Engineer: The target is small ribosomal subunit protein bS6 from Nitratiruptor sp.: MRHYETLFVLKPTLTDEESKAKFEFIKEVIQNNGGEIVATEDLGVRKLAYPIQKFERGHYYIIYFTAPSHTVLELERIYRITEDVIRFLTIKYETKKDISAWEKMVERAKKLSGQTNSEAKEEANENV

The starting antibody Fv has heavy (HC) and light (LC) chains, each numbered sequentially: VH: EVQLVESGGGLVQPGGSLRLSCAASGFTFSDFTMNWVRQAPGKGLEWVGEIFSKSNSYTTHYAESVKGRFTISRDDSKNSLYLQMNSLKTEDTAVYYCARFSYYPGPGASPNEYIAPWGQGTTVTVSS VL: DIVMTQTPLSLSVTPGQPASISCKSSQSFSPALALLHINWVLQKPGQSPQRLIYELTKRDSGVPDRFSGSGSGTDFTLKISRVEAEDVGVYYCMQGFGPTTFGQGTKLEIK

Predicted complex (target, then binder):
């Protein structure tokens, strides 16, 4: 199991619901191919540094996951055939220093996406 | 040859107005986001704002220091970028550059699209 | 807005010696975000700014291989392996993820 970060950018013309569905689809590709999702970030619609297919904006997502290396091959194959994905990049974290940096990114991402939910879940609410 | 040429700088009193122009040549101006950047005497670079391409609805964004006072516009038929500056302050004294912040995705793009040109600048002095 | 903070603000280097310029961001960039959005700009004396490094590590056309960029998280570095007289000027780090912001600049001089 190796440590990965994948960033992908969706067309800004997708609705929030469509973007969420694509994001869930990408997570399923990772999970169905031996990966484990550790943290995610939804960075929203952002300016691109240059136009891609004449889009000057895109919806950025990041997924931090662990997986065997064959998972990344399938993930990138899926990216290439998914029309709504206009850019992607996958980074492998190999050294102890890299993995330490990855863990800091994961902790930040968990704090942003789930801070109220995880505190409430563990202490206050068994009914959810 | 890709070129950006600013004009319209000069001396103006506080509270006054001034309009800067930037003439673009050597690339498909209408396809690109354009930026204004300024540099106060003896100081560093400060981004002023941007205007997106027509296909991105000519959306503008501004630095907080100029919001409500400065307006960026463009005329794609004349390959021209404009900065309308109103309610000028002494701290607006600077050299004003127009720039294209292009970011290359790798092989396959034309050499002109890889260039990130800056103009020579035009000087605005706001002084009583 | 993402604040970019450079150190040192001034650097005096003997020709042939290395130089290193640090840039710290107020917001953490994952390696992927850094590769997409971190640039370096050089303004030589009496000239307009020009792009030096784009996509964190890539040298712009005509930039010698003695220049290299690196970093992630909040820490980015521009290195010059052997400074030459033509390298004098002010170096700015720049981020393009949010509204564009520049570092304060680092003035490189020859000792």
């Amino acid at each position: 199991m190796r440590h990965y970060e994948t960033l992908f950018v969706l067309k800004p013309t997708l609705t929030d619901e469509e973007s969420k569905a694509k994001f869930e689809f990408i997570k399923e590709v990772i999970q169905n191919n031996g990966g484990e999702i550790v943290a995610t970030e939804d960075l929203g619609v952002r300016k691109l540094a240059y136009p891609i297919q004449k889009f000057e904006r895109g919806h950025y997502y990041i997924i931090y996951f662990t997986a065997p290396s064959h998972t990344v091959l399938e993930l990138e194959r899926i990216y290439r055939i998914t029309e709504d994905v206009i850019r992607f990049l996958t980074i492998k974290y190999e050294t102890k220093k890299d993995i330490s940096a990855w863990e800091k990114m994961v902790e930040r991402a968990k704090k942003l996406s789930g801070q109220t939910n995880s505190e409430a879940k563990e202490e206050a609410n068994e009914n959810v | 040859e890709v070129q950006l040429v600013e004009s319209g700088g000069g001396l103006v009193q506080p509270g006054g107005s001034l309009r800067l122009s930037c003439a673009a040549s050597g690339f498909t101006f209408s396809d690109f986001t354009m930026n204004w950047v300024r540099q106060a005497p003896g100081k560093g670079l400060e981004w002023v704002g941007e205007i997106f391409s027509k296909s991105n609805s000519y959306t503008t964004h501004y630095a907080e220091s100029v919001k409500g006072r400065f307006t960026i516009s463009r005329d794609d038929s004349k390959n021209s970028l404009y900065l309308q500056m109103n309610s000028l302050k002494t701290e607006d004294t600077a050299v004003y550059y127009c720039a294209r912040f292009s970011y290359y995705p790798g092989p396959g793009a034309s050499p002109n699209e890889y260039i990130a040109p800056w103009g020579q600048g035009t000087t605005v002095t706001v002084s009583s | 807005d993402i604040v970019m903070t450079q150190t040192p603000l001034s650097l005096s280097v003997t020709p042939g010696q290395p130089a290193s310029i640090s840039c710290k961001s107020s917001q953490s960039f994952s390696p992927a975000l850094a590769l997409l959005h971190i640039n370096w700009v050089l303004q030589k004396p009496g000239q307009s700014p020009q792009r030096l490094i784009y996509e964190l590590t890539k040298r712009d056309s005509g930039v010698p291989d003695r220049f290299s960029g690196s970093g992630s998280g909040t820490d980015f570095t521009l290195k010059i392996s052997r400074v030459e007289a033509e390298d004098v000027g002010v170096y700015y780090c720049m981020q393009g993820f949010g509204p564009t912001t520049f570092g304060q600049g680092t003035k490189l001089e020859i000792k």

Analyst: All structures and outcomes here are computed predictions, plausible but unconfirmed by measurement.

Engineer: Where does HC F101L, in CDR-H3, land relative to the starting baseline?

Analyst: On par, by prediction, so it is not kept. HC Phe101 has no stable target contact, and leucine only grazes target Ala49. Nearby, HC Ser102 engages target Ala49 while HC Tyr103 and Pro105 leave target Tyr50, apparently an even trade.

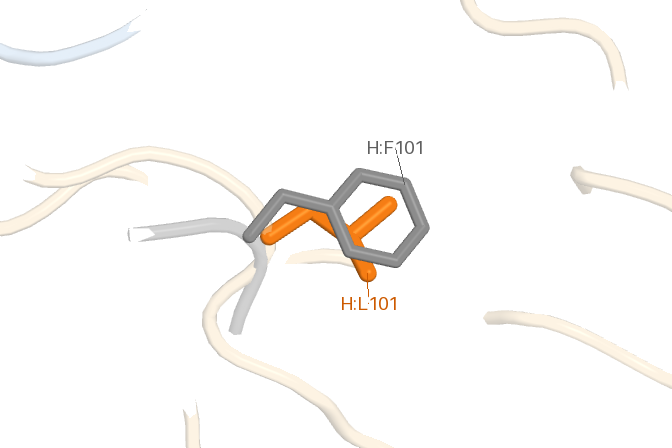
HC F101L, with the old side chain gray and the new orange; target residues, otherwise blue, are too distant to appear. The close-ups each come from a single predicted structure, whose polar contacts are dashed; a bond that most other predictions lack is treated as absent in the text.

Engineer: Does HC N56S, in CDR-H2, help or harm binding?

Analyst: It is predicted to help, and becomes the baseline. Serine keeps the hydrogen bond to target Glu56 but gives up asparagine's bonds to the backbone of target Lys54 and Glu56. HC Tyr103 shifts from target Tyr50 to Pro51. These contacts don't clearly explain the gain.

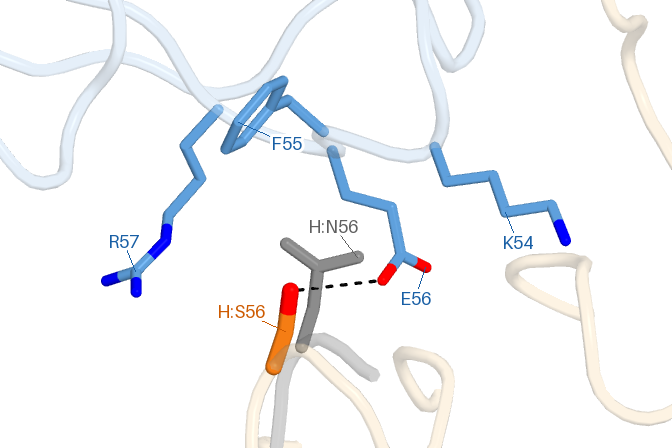
HC N56S beside target Lys54, Phe55, Glu56 and Arg57.

Engineer: Would adopting HC Y104L, in CDR-H3, improve our hit?

Analyst: No, it is modelled as a lateral change, so tyrosine stays. HC Tyr104 rests against target Tyr50 and Arg87, with a backbone bond to target Pro51. Leucine lies against target Tyr50 and Ile52 instead, suggesting that another hydrophobic side chain can serve.

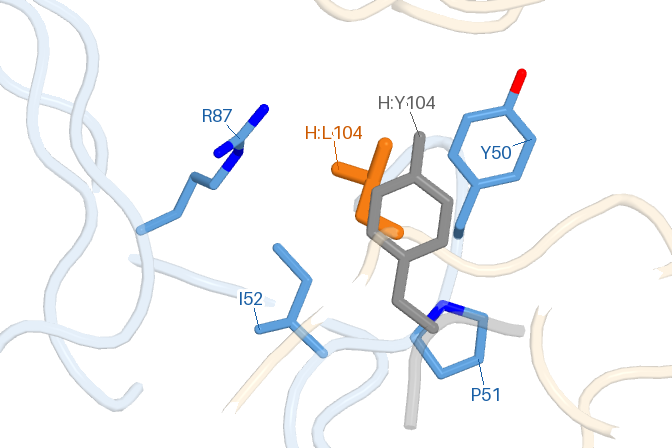
HC Y104L with target Tyr50, Pro51, Ile52 and Arg87.

Engineer: Does HC N112D, also in CDR-H3, hurt binding?

Analyst: Probably, the predictions say, and the baseline stands. Neither side chain holds a target contact, so any effect of the added charge seems indirect. Elsewhere, HC Asp31 loses its salt bridge to target Lys54.

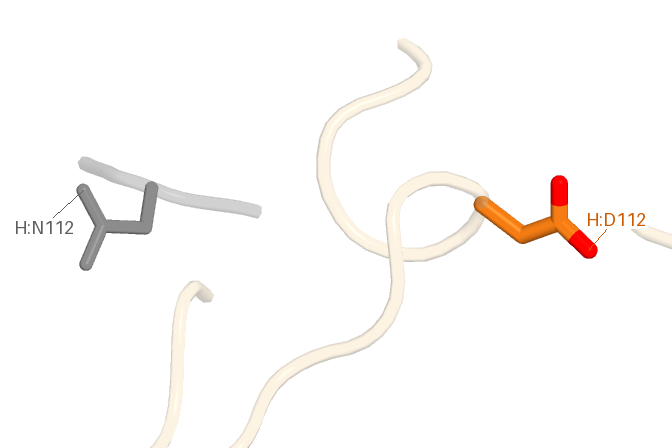
HC N112D, with the old binder overlaid on the new pose and no target residue near enough to draw.

Engineer: Would the CDR-H2 mutant HC F52N bind less well than the baseline?

Analyst: Yes, it is expected to, so phenylalanine stays. The ring lies against target Lys47, Glu56 and Arg57, which asparagine hardly reaches. Charged residues have nonpolar stems, and a broad ring likely covers them better than a short amide.

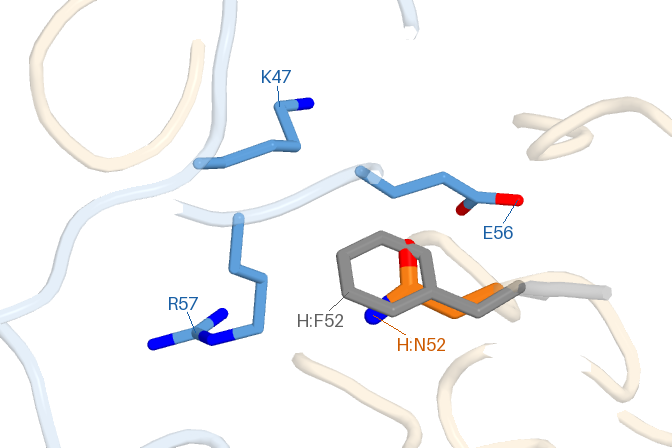
HC F52N with target Lys47, Glu56 and Arg57.

Engineer: Does the neighbouring replacement, HC S53N, reduce affinity?

Analyst: Yes, predicted affinity falls, and it is dropped. The backbone bond to target Glu56 survives, but the bond from serine's hydroxyl goes. Asparagine bonds to the backbone of target Lys54 instead, while HC Phe52 leaves target Arg57. The extra bulk may unsettle the loop.

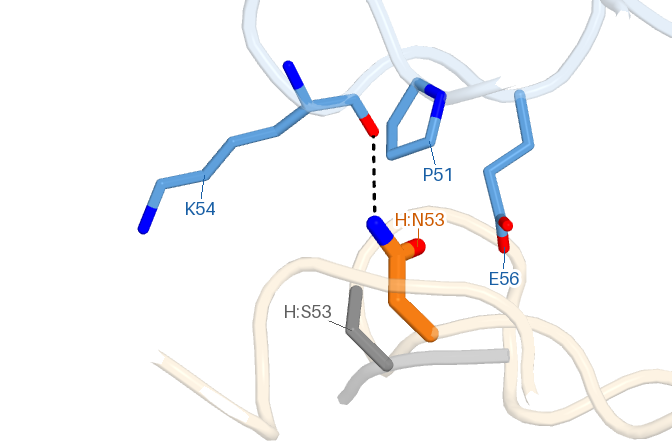
HC S53N with target Pro51, Lys54 and Glu56.

Engineer: Where does a mutant combining LC S30N, A32I and L36Y, all in CDR-L1, land?

Analyst: Far below the baseline in the predictions, so none is kept. In the baseline, LC Ser30 hydrogen-bonds to target Glu5, while LC Ala32 and Leu36 nestle against target Leu7 and Leu89. The mutant cannot be placed reliably. Larger side chains may crowd this patch, but no single replacement can be blamed.

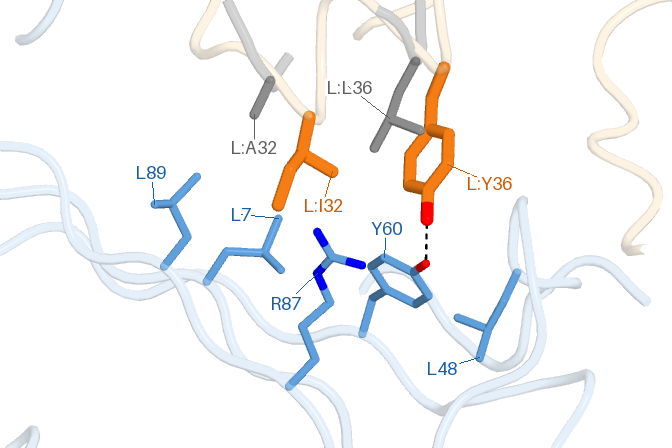
LC L36Y and A32I near target Leu7, Leu48, Tyr60, Arg87 and Leu89, with the old binder overlaid on the new pose.

Engineer: Tell me plainly whether HC S102G, in CDR-H3, helps or harms.

Analyst: It helps predicted binding and joins the baseline. Both residues merely brush target Tyr50 and Pro51. However, HC Tyr104 gains a backbone bond with target Gln53, HC Tyr103 meets target Lys54, and HC Thr33 meets target Pro51. Glycine's flexibility may let the loop settle closer.

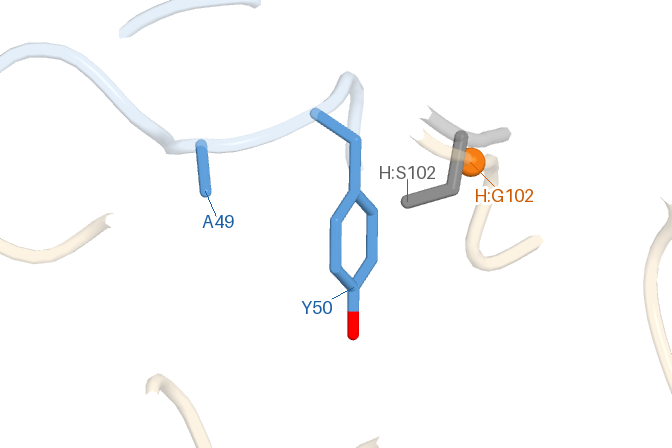
HC S102G beside target Ala49 and Tyr50.

Engineer: Would swapping the baseline for the HC Y104R mutant be an improvement?

Analyst: No, it is a predicted setback and is set aside. Tyrosine contacts target Tyr50, Ile52 and Arg87 and pairs with the backbone of target Pro51 and Gln53; arginine sustains none of this. Since leucine is tolerated on an earlier baseline, the site likely wants hydrophobic bulk, and target Arg87 may repel a positive charge.

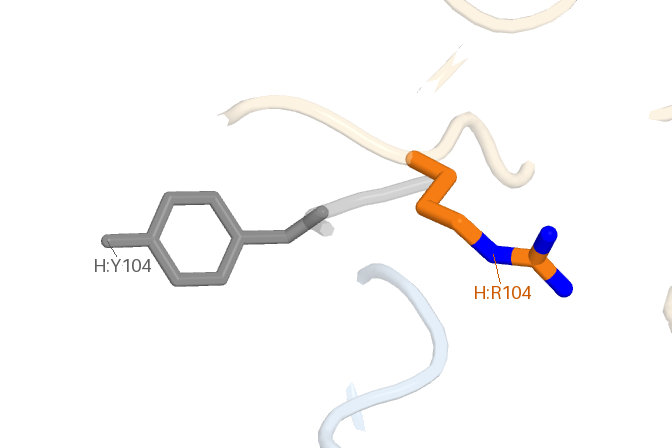
HC Y104R, with the old binder overlaid on the new pose and no target residue within drawing range.

Engineer: Does combining HC S56N, HC P111E and LC P31K hurt binding?

Analyst: No, modelled binding improves, and all three enter the baseline. In CDR-L1, LC Lys31 keeps proline's contacts with target Ile91 and Tyr93 and adds a salt bridge to target Asp98. The restored HC Asn56 regains its bonds to the target backbone, while HC Glu111, in CDR-H3, makes no lasting contact, like the proline before it. The salt bridge is a plausible contributor, but no mutant isolates it.

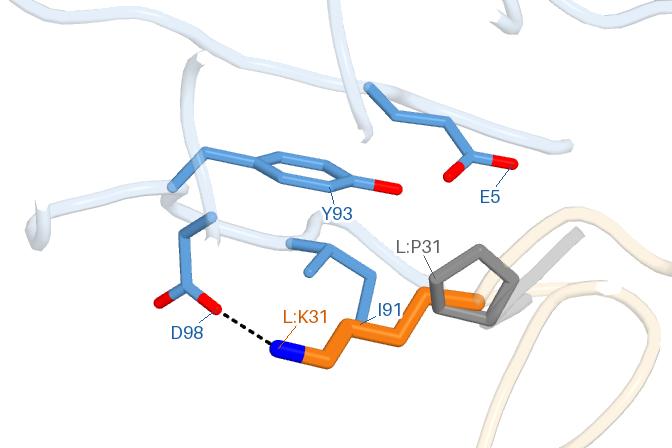
LC P31K with target Glu5, Ile91, Tyr93 and Asp98.

Engineer: Would a mutant with HC S53H, HC F101D and LC P99N bind less well?

Analyst: Yes, as computed, so the baseline holds. HC His53 reaches target Lys54 and still bonds to target Glu56, but loses serine's backbone bond there. HC Asp101 only skims target Ala49 to Pro51, and LC Asn99, in CDR-L3, skims target Lys47, much like their predecessors. The result echoes HC S53N, though any of the three could contribute.

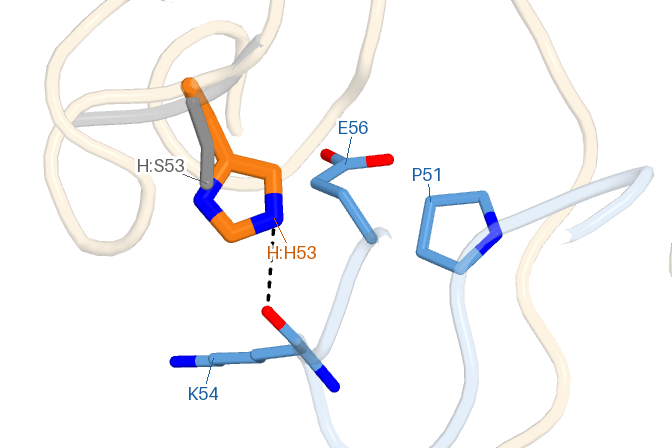
HC S53H with target Pro51, Lys54 and Glu56.

Engineer: Do HC Y103H, HC P107S and LC H37F together reduce affinity?

Analyst: No, predicted affinity seems steady, and the baseline is unchanged. In CDR-H3, HC His103 loosens the contact with target Pro51, and HC Ser107 releases target Ile86 and Phe88. In CDR-L1, LC Phe37 still leans on target Tyr60 but cannot make histidine's hydrogen bond. New contacts, such as HC Phe32 against target Pro51, may compensate.

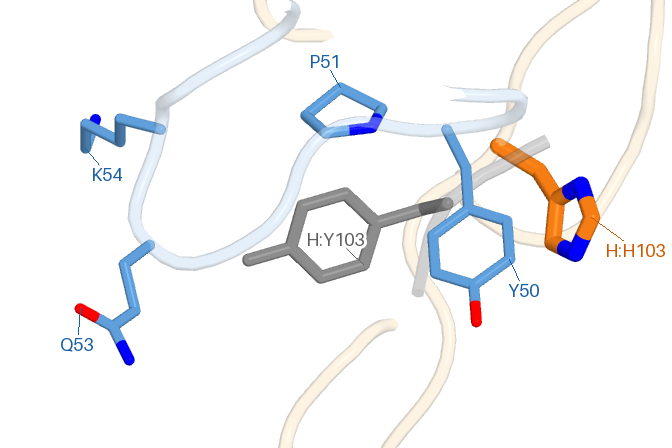
HC Y103H with target Tyr50, Pro51, Gln53 and Lys54.

Engineer: Where does LC F29M, in CDR-L1, land relative to the baseline?

Analyst: Level with it in the predictions, and it is not adopted. Both hydrophobic side chains only graze target Met105, so little seems to be at stake locally.

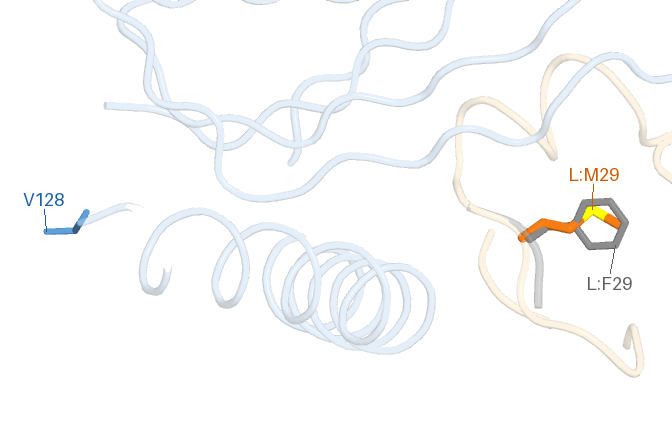
LC F29M near target Val128.

Engineer: Does LC F29Y help or harm binding?

Analyst: It probably harms predicted binding, so phenylalanine remains. Tyrosine grazes target Met105 just as lightly, leaving no local explanation. Farther off, HC Phe52 loses target Arg57 and HC Pro107 loses target Ile86.

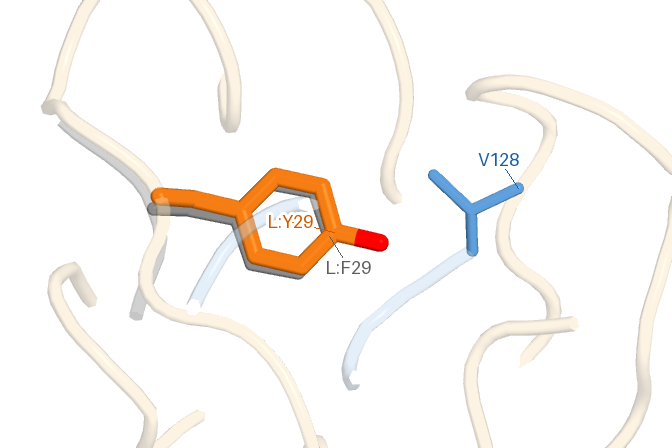
LC F29Y near target Val128.

Engineer: Which design comes out best overall?

Analyst: The one carrying HC S102G, HC P111E and LC P31K, with HC position 56 back at asparagine. It is predicted to bind far better than the start, with a confidently modelled interface: VH: EVQLVESGGGLVQPGGSLRLSCAASGFTFSDFTMNWVRQAPGKGLEWVGEIFSKSNSYTTHYAESVKGRFTISRDDSKNSLYLQMNSLKTEDTAVYYCARFGYYPGPGASENEYIAPWGQGTTVTVSS VL: DIVMTQTPLSLSVTPGQPASISCKSSQSFSKALALLHINWVLQKPGQSPQRLIYELTKRDSGVPDRFSGSGSGTDFTLKISRVEAEDVGVYYCMQGFGPTTFGQGTKLEIK

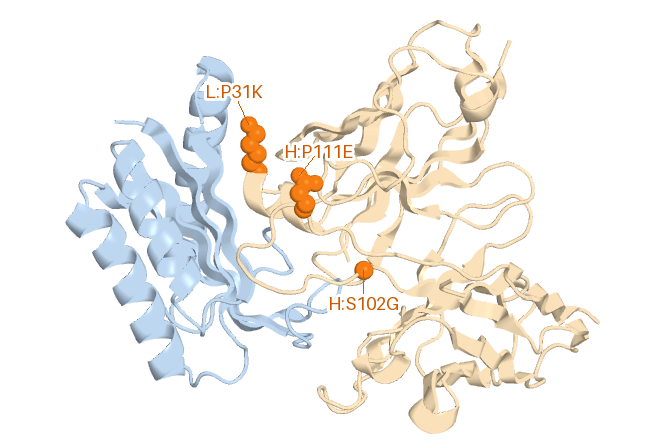
The final complex, with the target pale blue, the binder pale orange and side chains that differ from the start as orange spheres.

Engineer: What does this target want from a binder?

Analyst: Along target Lys47 to Arg57, the predictions favor an aromatic ring at HC 52, a small serine at HC 53, and serine or asparagine at HC 56 to hydrogen-bond with target Glu56. Acidic HC Asp31 and Glu50 pair with target Lys54 and Lys47. In CDR-H3, they favor glycine at HC 102 and tyrosine or leucine at HC 104.

On the target's strands, they favor compact nonpolar residues, LC Ala32, Leu33, Leu35 and Leu36, over target Leu7 and Leu89. Lysine at LC 31 suits target Asp98, though its support comes from a combined mutant.

They argue against asparagine at HC 52, larger residues at HC 53, arginine at HC 104, and enlarging LC 30, 32 and 36 together. Aspartate at HC 112 and tyrosine at LC 29 are probably best avoided too.